Scientist: The target is a Roadblock/LAMTOR2 domain-containing protein from Roseovarius, with this sequence: MNIAEYLDQMRRDIPDCSLVSFGDLRTGLSLRASAADPLRQDQLEEILQHAAFTFSVSDALAATGETETADQQSAIVARPQGVLIFVRSPDEPSDVICCLCRDATAETRVVNGANKLFHGMAGGS

The starting design is a 67-residue minibinder: DEYILKIKKPISISEVKERTKNYKRVRVILYYSLKDKERQELIKSLQEIYSYLKKEGKKVSLIIQLQ

Modelled complex:
């Protein structure tokens, strides 16, 4: 199964999800995306910048040693309308899935769908 | 009972202490914009706030909010 087909399937399977994108946090490049409405490359790259910032916050707090270590694989940004849900690969942390959803109840489905993709890419199955 | 600490700019620990002193649980809401040149200063302020609140024995959670 190719990545583009998987992202389309993942987006359809997550209720009220309008975007599932796969990108690289190190380079800031969006590699593939499935969207209900077409997005420009600069819009996809901006979403990756949000992911990078959000994980930099989580990483900074974990580095203090004073926090209960939250699962640093996923993160959520609230918007006036909807939420962005980010999941990075545990084996290759520059790999990230970004989803735009109605609310945070989608997080478990987003994490599960992202992990399935990441495990397939790592040859783990 | 939970106190909601909203952060749009770096904030002193003195102000955090005063606002949170009567609460055992604090929810921090970090507001940000990608155009904000002070984003790194927000992160540093957040680290100091978390360290302070945790040393005071409070339960702390975080919401990141796009402006």
């Amino acid at each position: 199964m190719n990545i583009a087909e998987y992202l389309d399937q993942m987006r359809r399977d997550i209720p009220d999800c309008s975007l599932v994108s796969f990108g690289d946090l190190r380079t800031g490049l969006s590699l593939r995306a499935s969207a209900a409405d077409p997005l420009r490359q600069d819009q996809l790259e901006e979403i990756l910048q949000h992911a990078a910032f959000t994980f930099s916050v989580s990483d900074a707090l974990a580095a203090t040693g004073e926090t209960e270590t939250a699962d640093q694989q996923s993160a959520i940004v609230a918007r006036p309308q909807g939420v962005l849900i980010f999941v990075r690969s545990p084996d290759e942390p520059s790999d990230v899935i970004c989803c735009l959803c109605r609310d945070a109840t989608a997080e478990t489905r987003v994490v599960n769908g992202a992990n399935k993709l990441f495990h397939g890419m790592a040859g783990g199955s | 009972d939970e106190y909601i600490l909203k952060i749009k700019k770096p904030i002193s620990i003195s102000e955090v202490k005063e606002r949170t002193k009567n609460y055992k649980r604090v929810r921090v809401i970090l507001y940000y914009s990608l155009k904000d040149k002070e984003r790194q200063e927000l992160i540093k302020s957040l680290q100091e706030i978390y360290s302070y609140l945790k040393k005071e024995g409070k339960k702390v959670s975080l919401i990141i909010q796009l402006q």

Where do they meet?

Colleague: All structures and binding effects here are computed estimates, untested by experiment. The site combines a helical face of the target, including His50, Phe53, Val57 and Leu61, with a strand carrying Val77 and Ala78, followed by Arg79. Binder Ile64 and Leu66, in strand 3, form backbone hydrogen bonds with target Ala78. The binder's strand 2, the following loop and helix 2 cover the largely hydrophobic helical face.

Scientist: With that design as the baseline, what does Leu30→Glu + Leu34→Asp do?

Colleague: The modelled interaction gets much weaker. In the baseline, Leu30 in strand 2 rests against target Phe53 and Val57, and Leu34 in the loop against target Gln49 and His50. The variant cannot be placed reliably. Burying carboxylates is probably costly, though either mutation could be responsible.

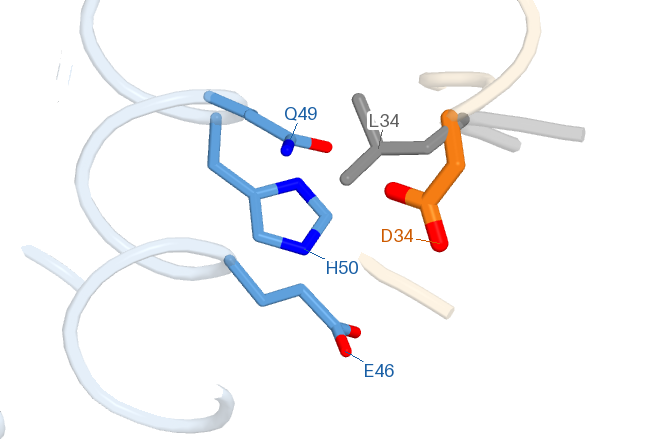
Leu34→Asp, overlaid on the baseline pose near target Glu46, Gln49 and His50, with the old side chain gray, the new one orange and target residues blue. These views use one predicted model apiece and draw its polar contacts as dashes; the text counts only contacts that most of the models share.

Scientist: What about Ile63→Glu?

Colleague: The predicted interaction gets stronger, and this variant becomes the baseline. Neither side chain at this strand 3 position keeps a steady contact with the target, so the contacts don't explain the gain.

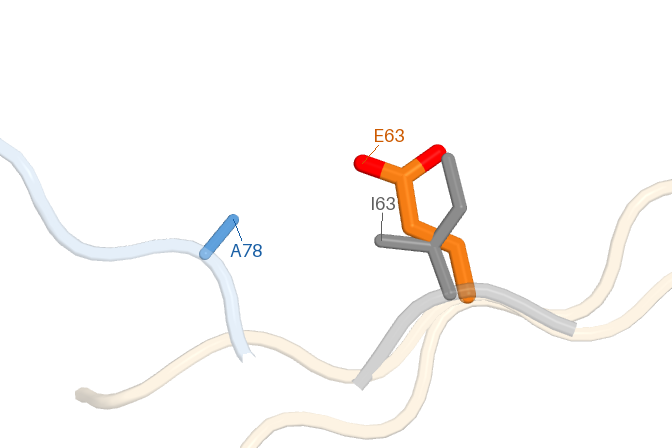
Ile63→Glu, with target Ala78.

Scientist: And Gln47→Tyr, in helix 2?

Colleague: That weakens the modelled interaction. Glutamine hydrogen-bonds to the backbone of target Ala60 and lies against Ala60 and Thr64. Tyrosine touches target Ala63 and Thr64 but loses the hydrogen bond. That loss may outweigh a new contact between binder Leu62 and target Leu61.

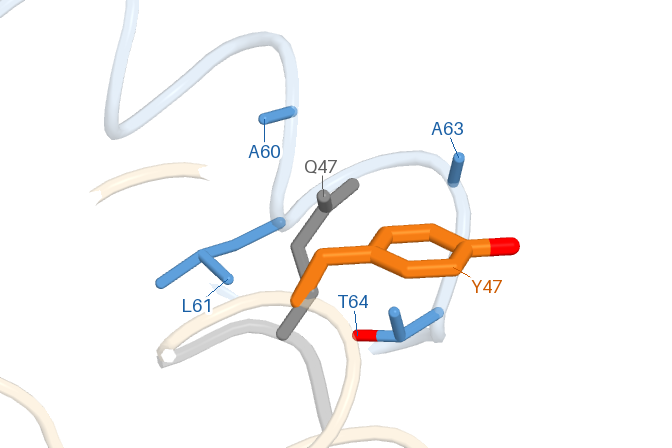
Gln47→Tyr, with target Ala60, Leu61, Ala63 and Thr64.

Scientist: How does its neighbour fare, with Leu46→Met?

Colleague: Predicted binding is far weaker. Leucine sits against target Leu61, while the methionine variant has no dependable bound arrangement. Both are hydrophobic, so leucine's branched shape may matter, either to that contact or to the binder's own fold.

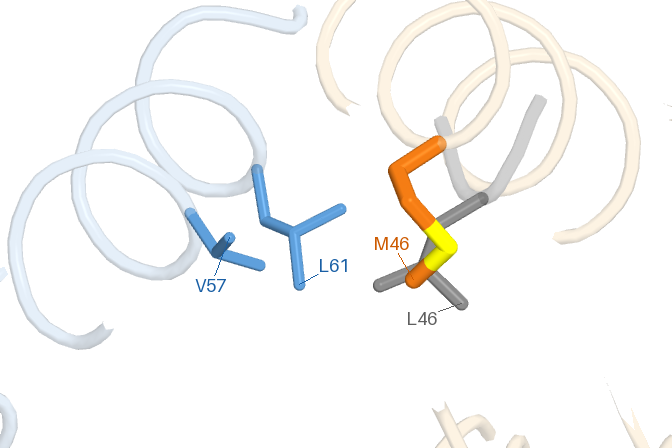
Leu46→Met, with target Val57 and Leu61.

Scientist: What happens with Ser12→Pro?

Colleague: The modelled interaction is essentially unchanged, so serine stays. Neither residue in this loop consistently reaches the target. Elsewhere, a salt bridge that the current baseline makes between binder Lys54 and target Glu68 disappears without evident cost.

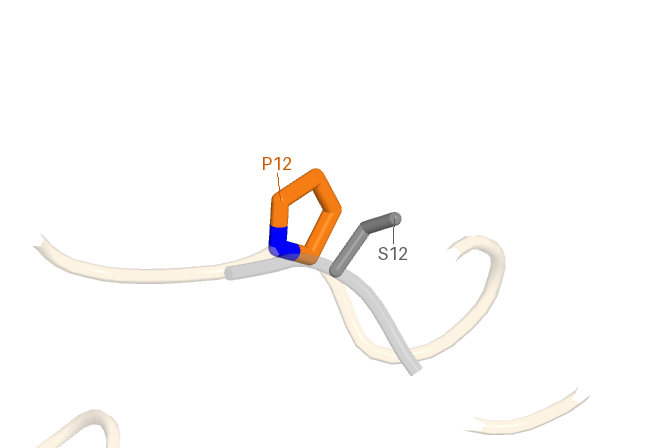
Ser12→Pro, with no target residue close enough to draw.

Scientist: And Arg39→Tyr, in helix 2?

Colleague: The computed interaction becomes much weaker. Both side chains lie against target Phe53, but binder Tyr32 loses its contact with target Val77. Perhaps the rigid ring disturbs nearby packing that flexible arginine accommodates.

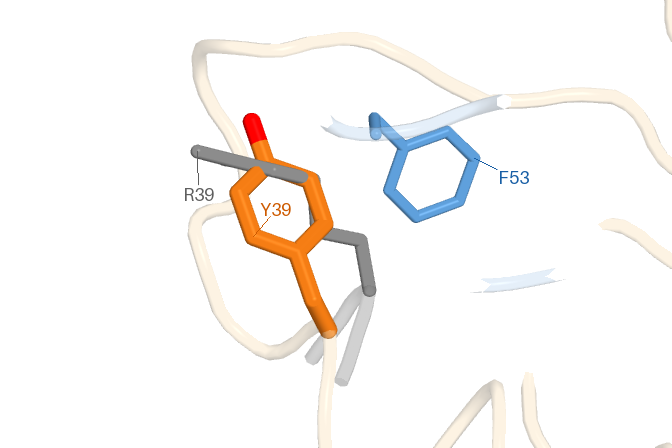
Arg39→Tyr, with target Phe53.

Scientist: What does Leu66→Arg do in strand 3?

Colleague: It gives a weaker modelled interaction. Leucine touches target His50 and Arg79. Arginine keeps the His50 contact and the backbone bond to target Ala78, and adds a hydrogen bond to His50. However, it brings positive charge close to Arg79, and that repulsion plausibly outweighs the added bond.

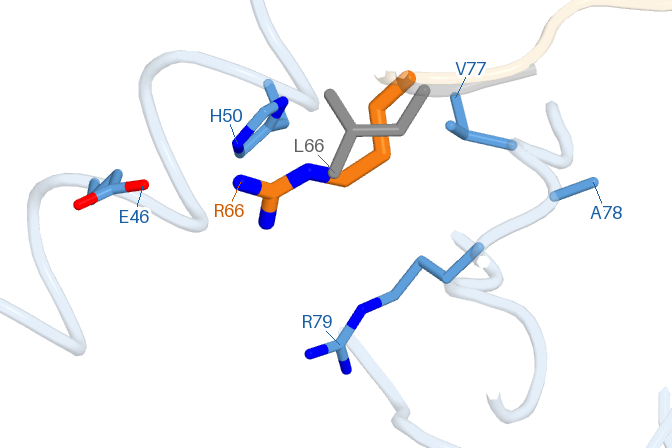
Leu66→Arg, with target Glu46, His50, Val77, Ala78 and Arg79.

Scientist: How about Leu34→Ala + Leu66→Tyr?

Colleague: The predicted interaction weakens sharply. Alanine touches target Glu46 instead of Gln49 and His50. Tyrosine keeps the backbone bond to target Ala78 but leaves Arg79, hydrogen-bonding to target His50 and Thr54 and lying against His50, Phe53 and Val77.

Meanwhile, binder Tyr32 loses its hydrogen bond to His50 and its Val77 contact, and the contacts of binder Leu30 and Leu46 shift. The new ring may compete with Tyr32, but the shortened loop side chain could also be responsible.

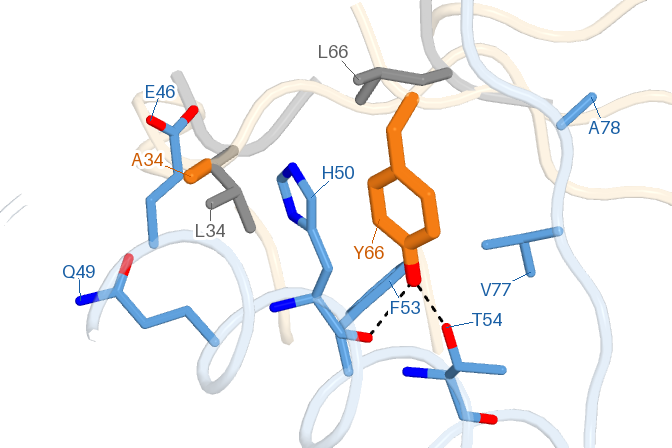
Leu34→Ala + Leu66→Tyr, with target residues including Glu46, His50, Phe53, Thr54 and Val77.

Scientist: And Ile43→Val + Ile64→Leu?

Colleague: Modelled strength stays about level, and the baseline stands. In helix 2, valine retains isoleucine's contact with target Phe53 but loses Val57. In strand 3, leucine trades target Val57 for Thr54, keeping Val77 and the Ala78 backbone bond. Binder Leu30 also loses Val57, so this hydrophobic patch seems to tolerate some rearrangement.

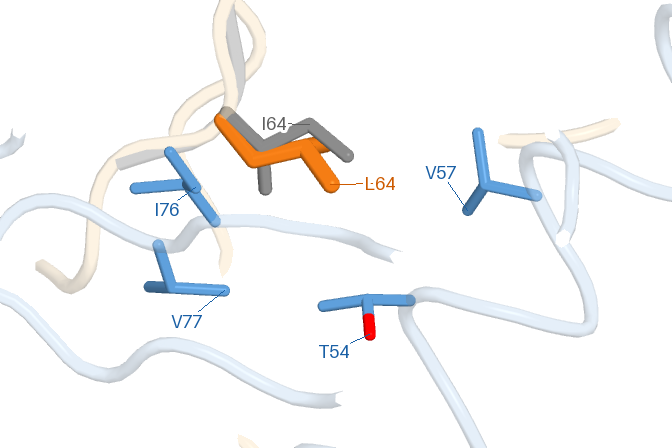
Ile64→Leu, with target Thr54, Val57, Ile76 and Val77.

Scientist: What comes of Tyr50→Phe, in helix 2?

Colleague: There is little change in the predicted interaction, and tyrosine is retained. Either ring meets target Leu61 and Thr67, suggesting that the hydroxyl contributes little. The salt bridge from binder Lys54 to target Glu68 is again lost without apparent penalty.

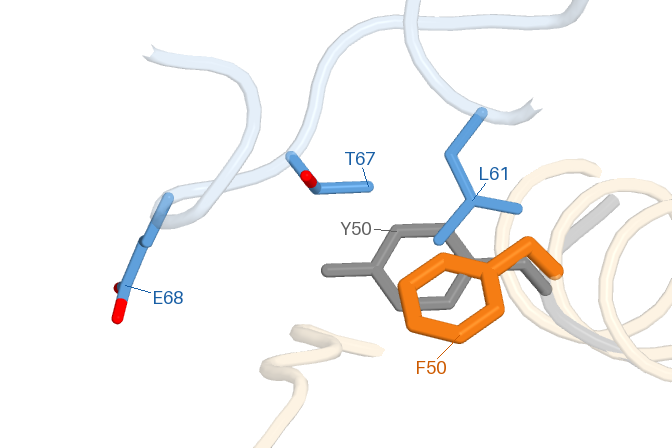
Tyr50→Phe, with target Leu61, Thr67 and Glu68.

Scientist: What about Leu34→Ala + Leu46→Thr?

Colleague: The modelled interaction is far weaker. Binder Leu34 normally meets target Gln49 and His50, and binder Leu46 meets target Leu61, but this variant's placement is uncertain. Smaller, less hydrophobic side chains probably remove support from both patches, though their shares can't be separated.

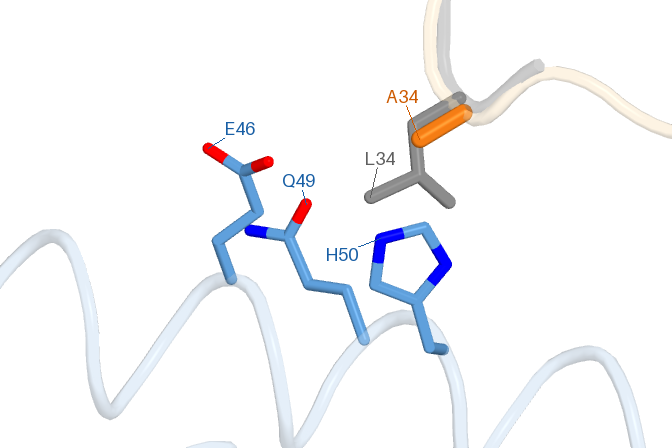
Leu34→Ala, overlaid on the baseline pose near target Glu46, Gln49 and His50.

Scientist: And Leu34→Val + Ile64→Asp?

Colleague: This pair greatly weakens the computed interaction, leaving no trustworthy pose. Valine shortens the side chain that reaches target Gln49 and His50. Aspartate puts charge where isoleucine meets target Val57 and Val77, which would poorly compensate it for lost water. That is a plausible cause, but neither mutation is tested alone.

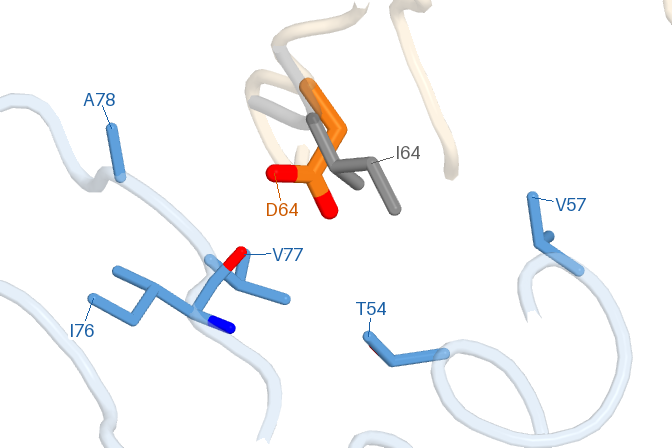
Ile64→Asp, overlaid on the baseline pose near target Thr54, Val57, Ile76, Val77 and Ala78.

Scientist: How does Lys54→Arg + Leu66→Glu fare?

Colleague: The modelled interaction grows stronger, and both mutations join Ile63→Glu in the baseline. In helix 2, arginine exchanges lysine's salt bridge with target Glu68 for contact with target Glu66.

The binder's own new Glu66 forms a salt bridge with target Arg79, keeping the His50 contact and Ala78 backbone bond, although it lies near the like charge of target Glu46. Pairing with Arg79 is a reasonable explanation, consistent with the setback from Leu66→Arg, but the gain belongs to the two mutations together.

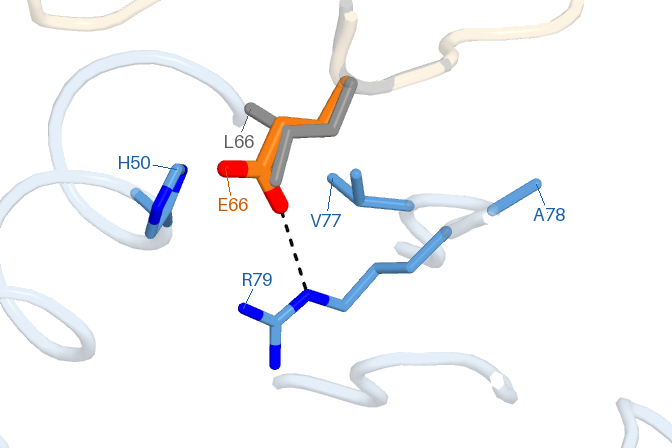
Leu66→Glu, with target His50, Val77, Ala78 and Arg79.

Scientist: What does Leu62→Lys + Gln65→Ile do in strand 3?

Colleague: Predicted strength hardly moves, so neither is kept. Lysine lies against target Val57 and Leu61, which leucine only grazes. Isoleucine merely brushes target Val77 and Ala78, whereas glutamine rests on Ala78. Binder Leu30 also gains contact with target Phe53. The gains and losses may cancel.

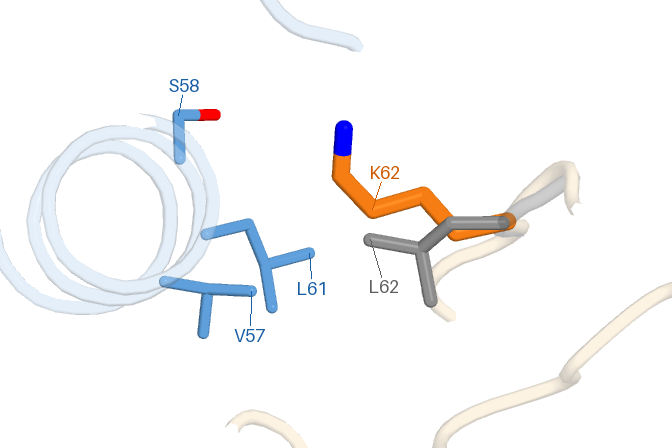
Leu62→Lys, with target Val57, Ser58 and Leu61.

Scientist: And Ser51→Lys, in helix 2?

Colleague: The computed interaction is about the same, and serine stays. It has no lasting target contact, and lysine only skims target Glu66. An opposite charge nearby seems to offer little without close pairing.

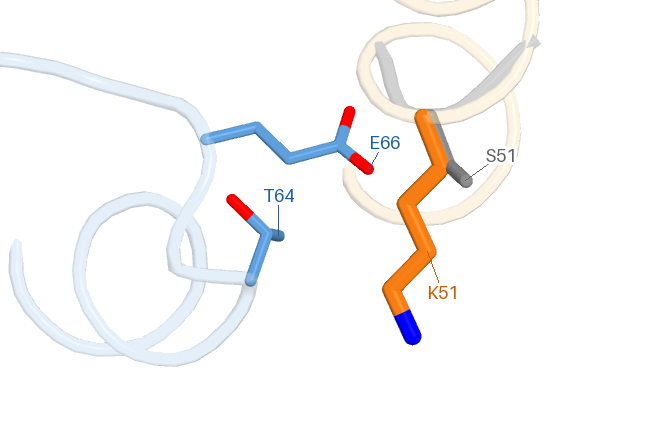
Ser51→Lys, with target Thr64 and Glu66.

Scientist: What happens with Leu34→Asn + Tyr50→Lys?

Colleague: The modelled interaction gets much weaker. Leucine's contacts with target Gln49 and His50, and tyrosine's with target Leu61, give way to a complex too uncertain to interpret. Losing nonpolar surface at both positions may be the cause, but neither mutation can be singled out.

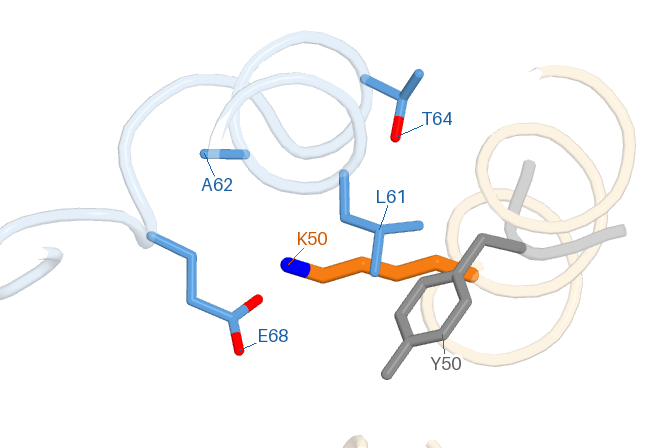
Tyr50→Lys, overlaid on the baseline pose near target Leu61, Ala62, Thr64 and Glu68.

Scientist: Which design comes out best overall?

Colleague: The one carrying Lys54→Arg + Ile63→Glu + Leu66→Glu. Its predicted interaction is stronger than the starting design's, and its interface is modelled with confidence. Its sequence is: DEYILKIKKPISISEVKERTKNYKRVRVILYYSLKDKERQELIKSLQEIYSYLRKEGKKVSLEIQEQ

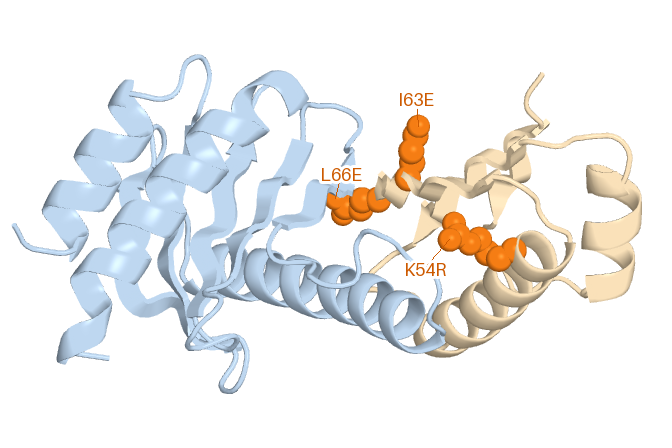
The final complex, with the target pale blue, the binder pale orange and the side chains from Lys54→Arg + Ile63→Glu + Leu66→Glu as orange spheres.

Scientist: So what does this target want from a binder?

Colleague: The predictions favor hydrophobic cover for target Phe53, Val57, Leu61 and Val77, supplied by binder Leu30, Ile43, Leu46, Ile64 and an aromatic ring at position 50. They favor keeping binder Arg39 against target Phe53, along with the hydrogen bonds from binder Tyr32 to target His50, binder Gln47 to target Ala60, and strand 3 to target Ala78. Binder Leu34 looks worth keeping too, though it is only ever replaced alongside another residue.

For charge, they favor glutamate at binder position 66, facing target Arg79, together with arginine at 54, plus glutamate at 63 for reasons the contacts leave open. In the binder, they argue against methionine at 46, tyrosine at 39 or 47, arginine at 66, and combinations that put charged or small polar side chains at the main hydrophobic positions.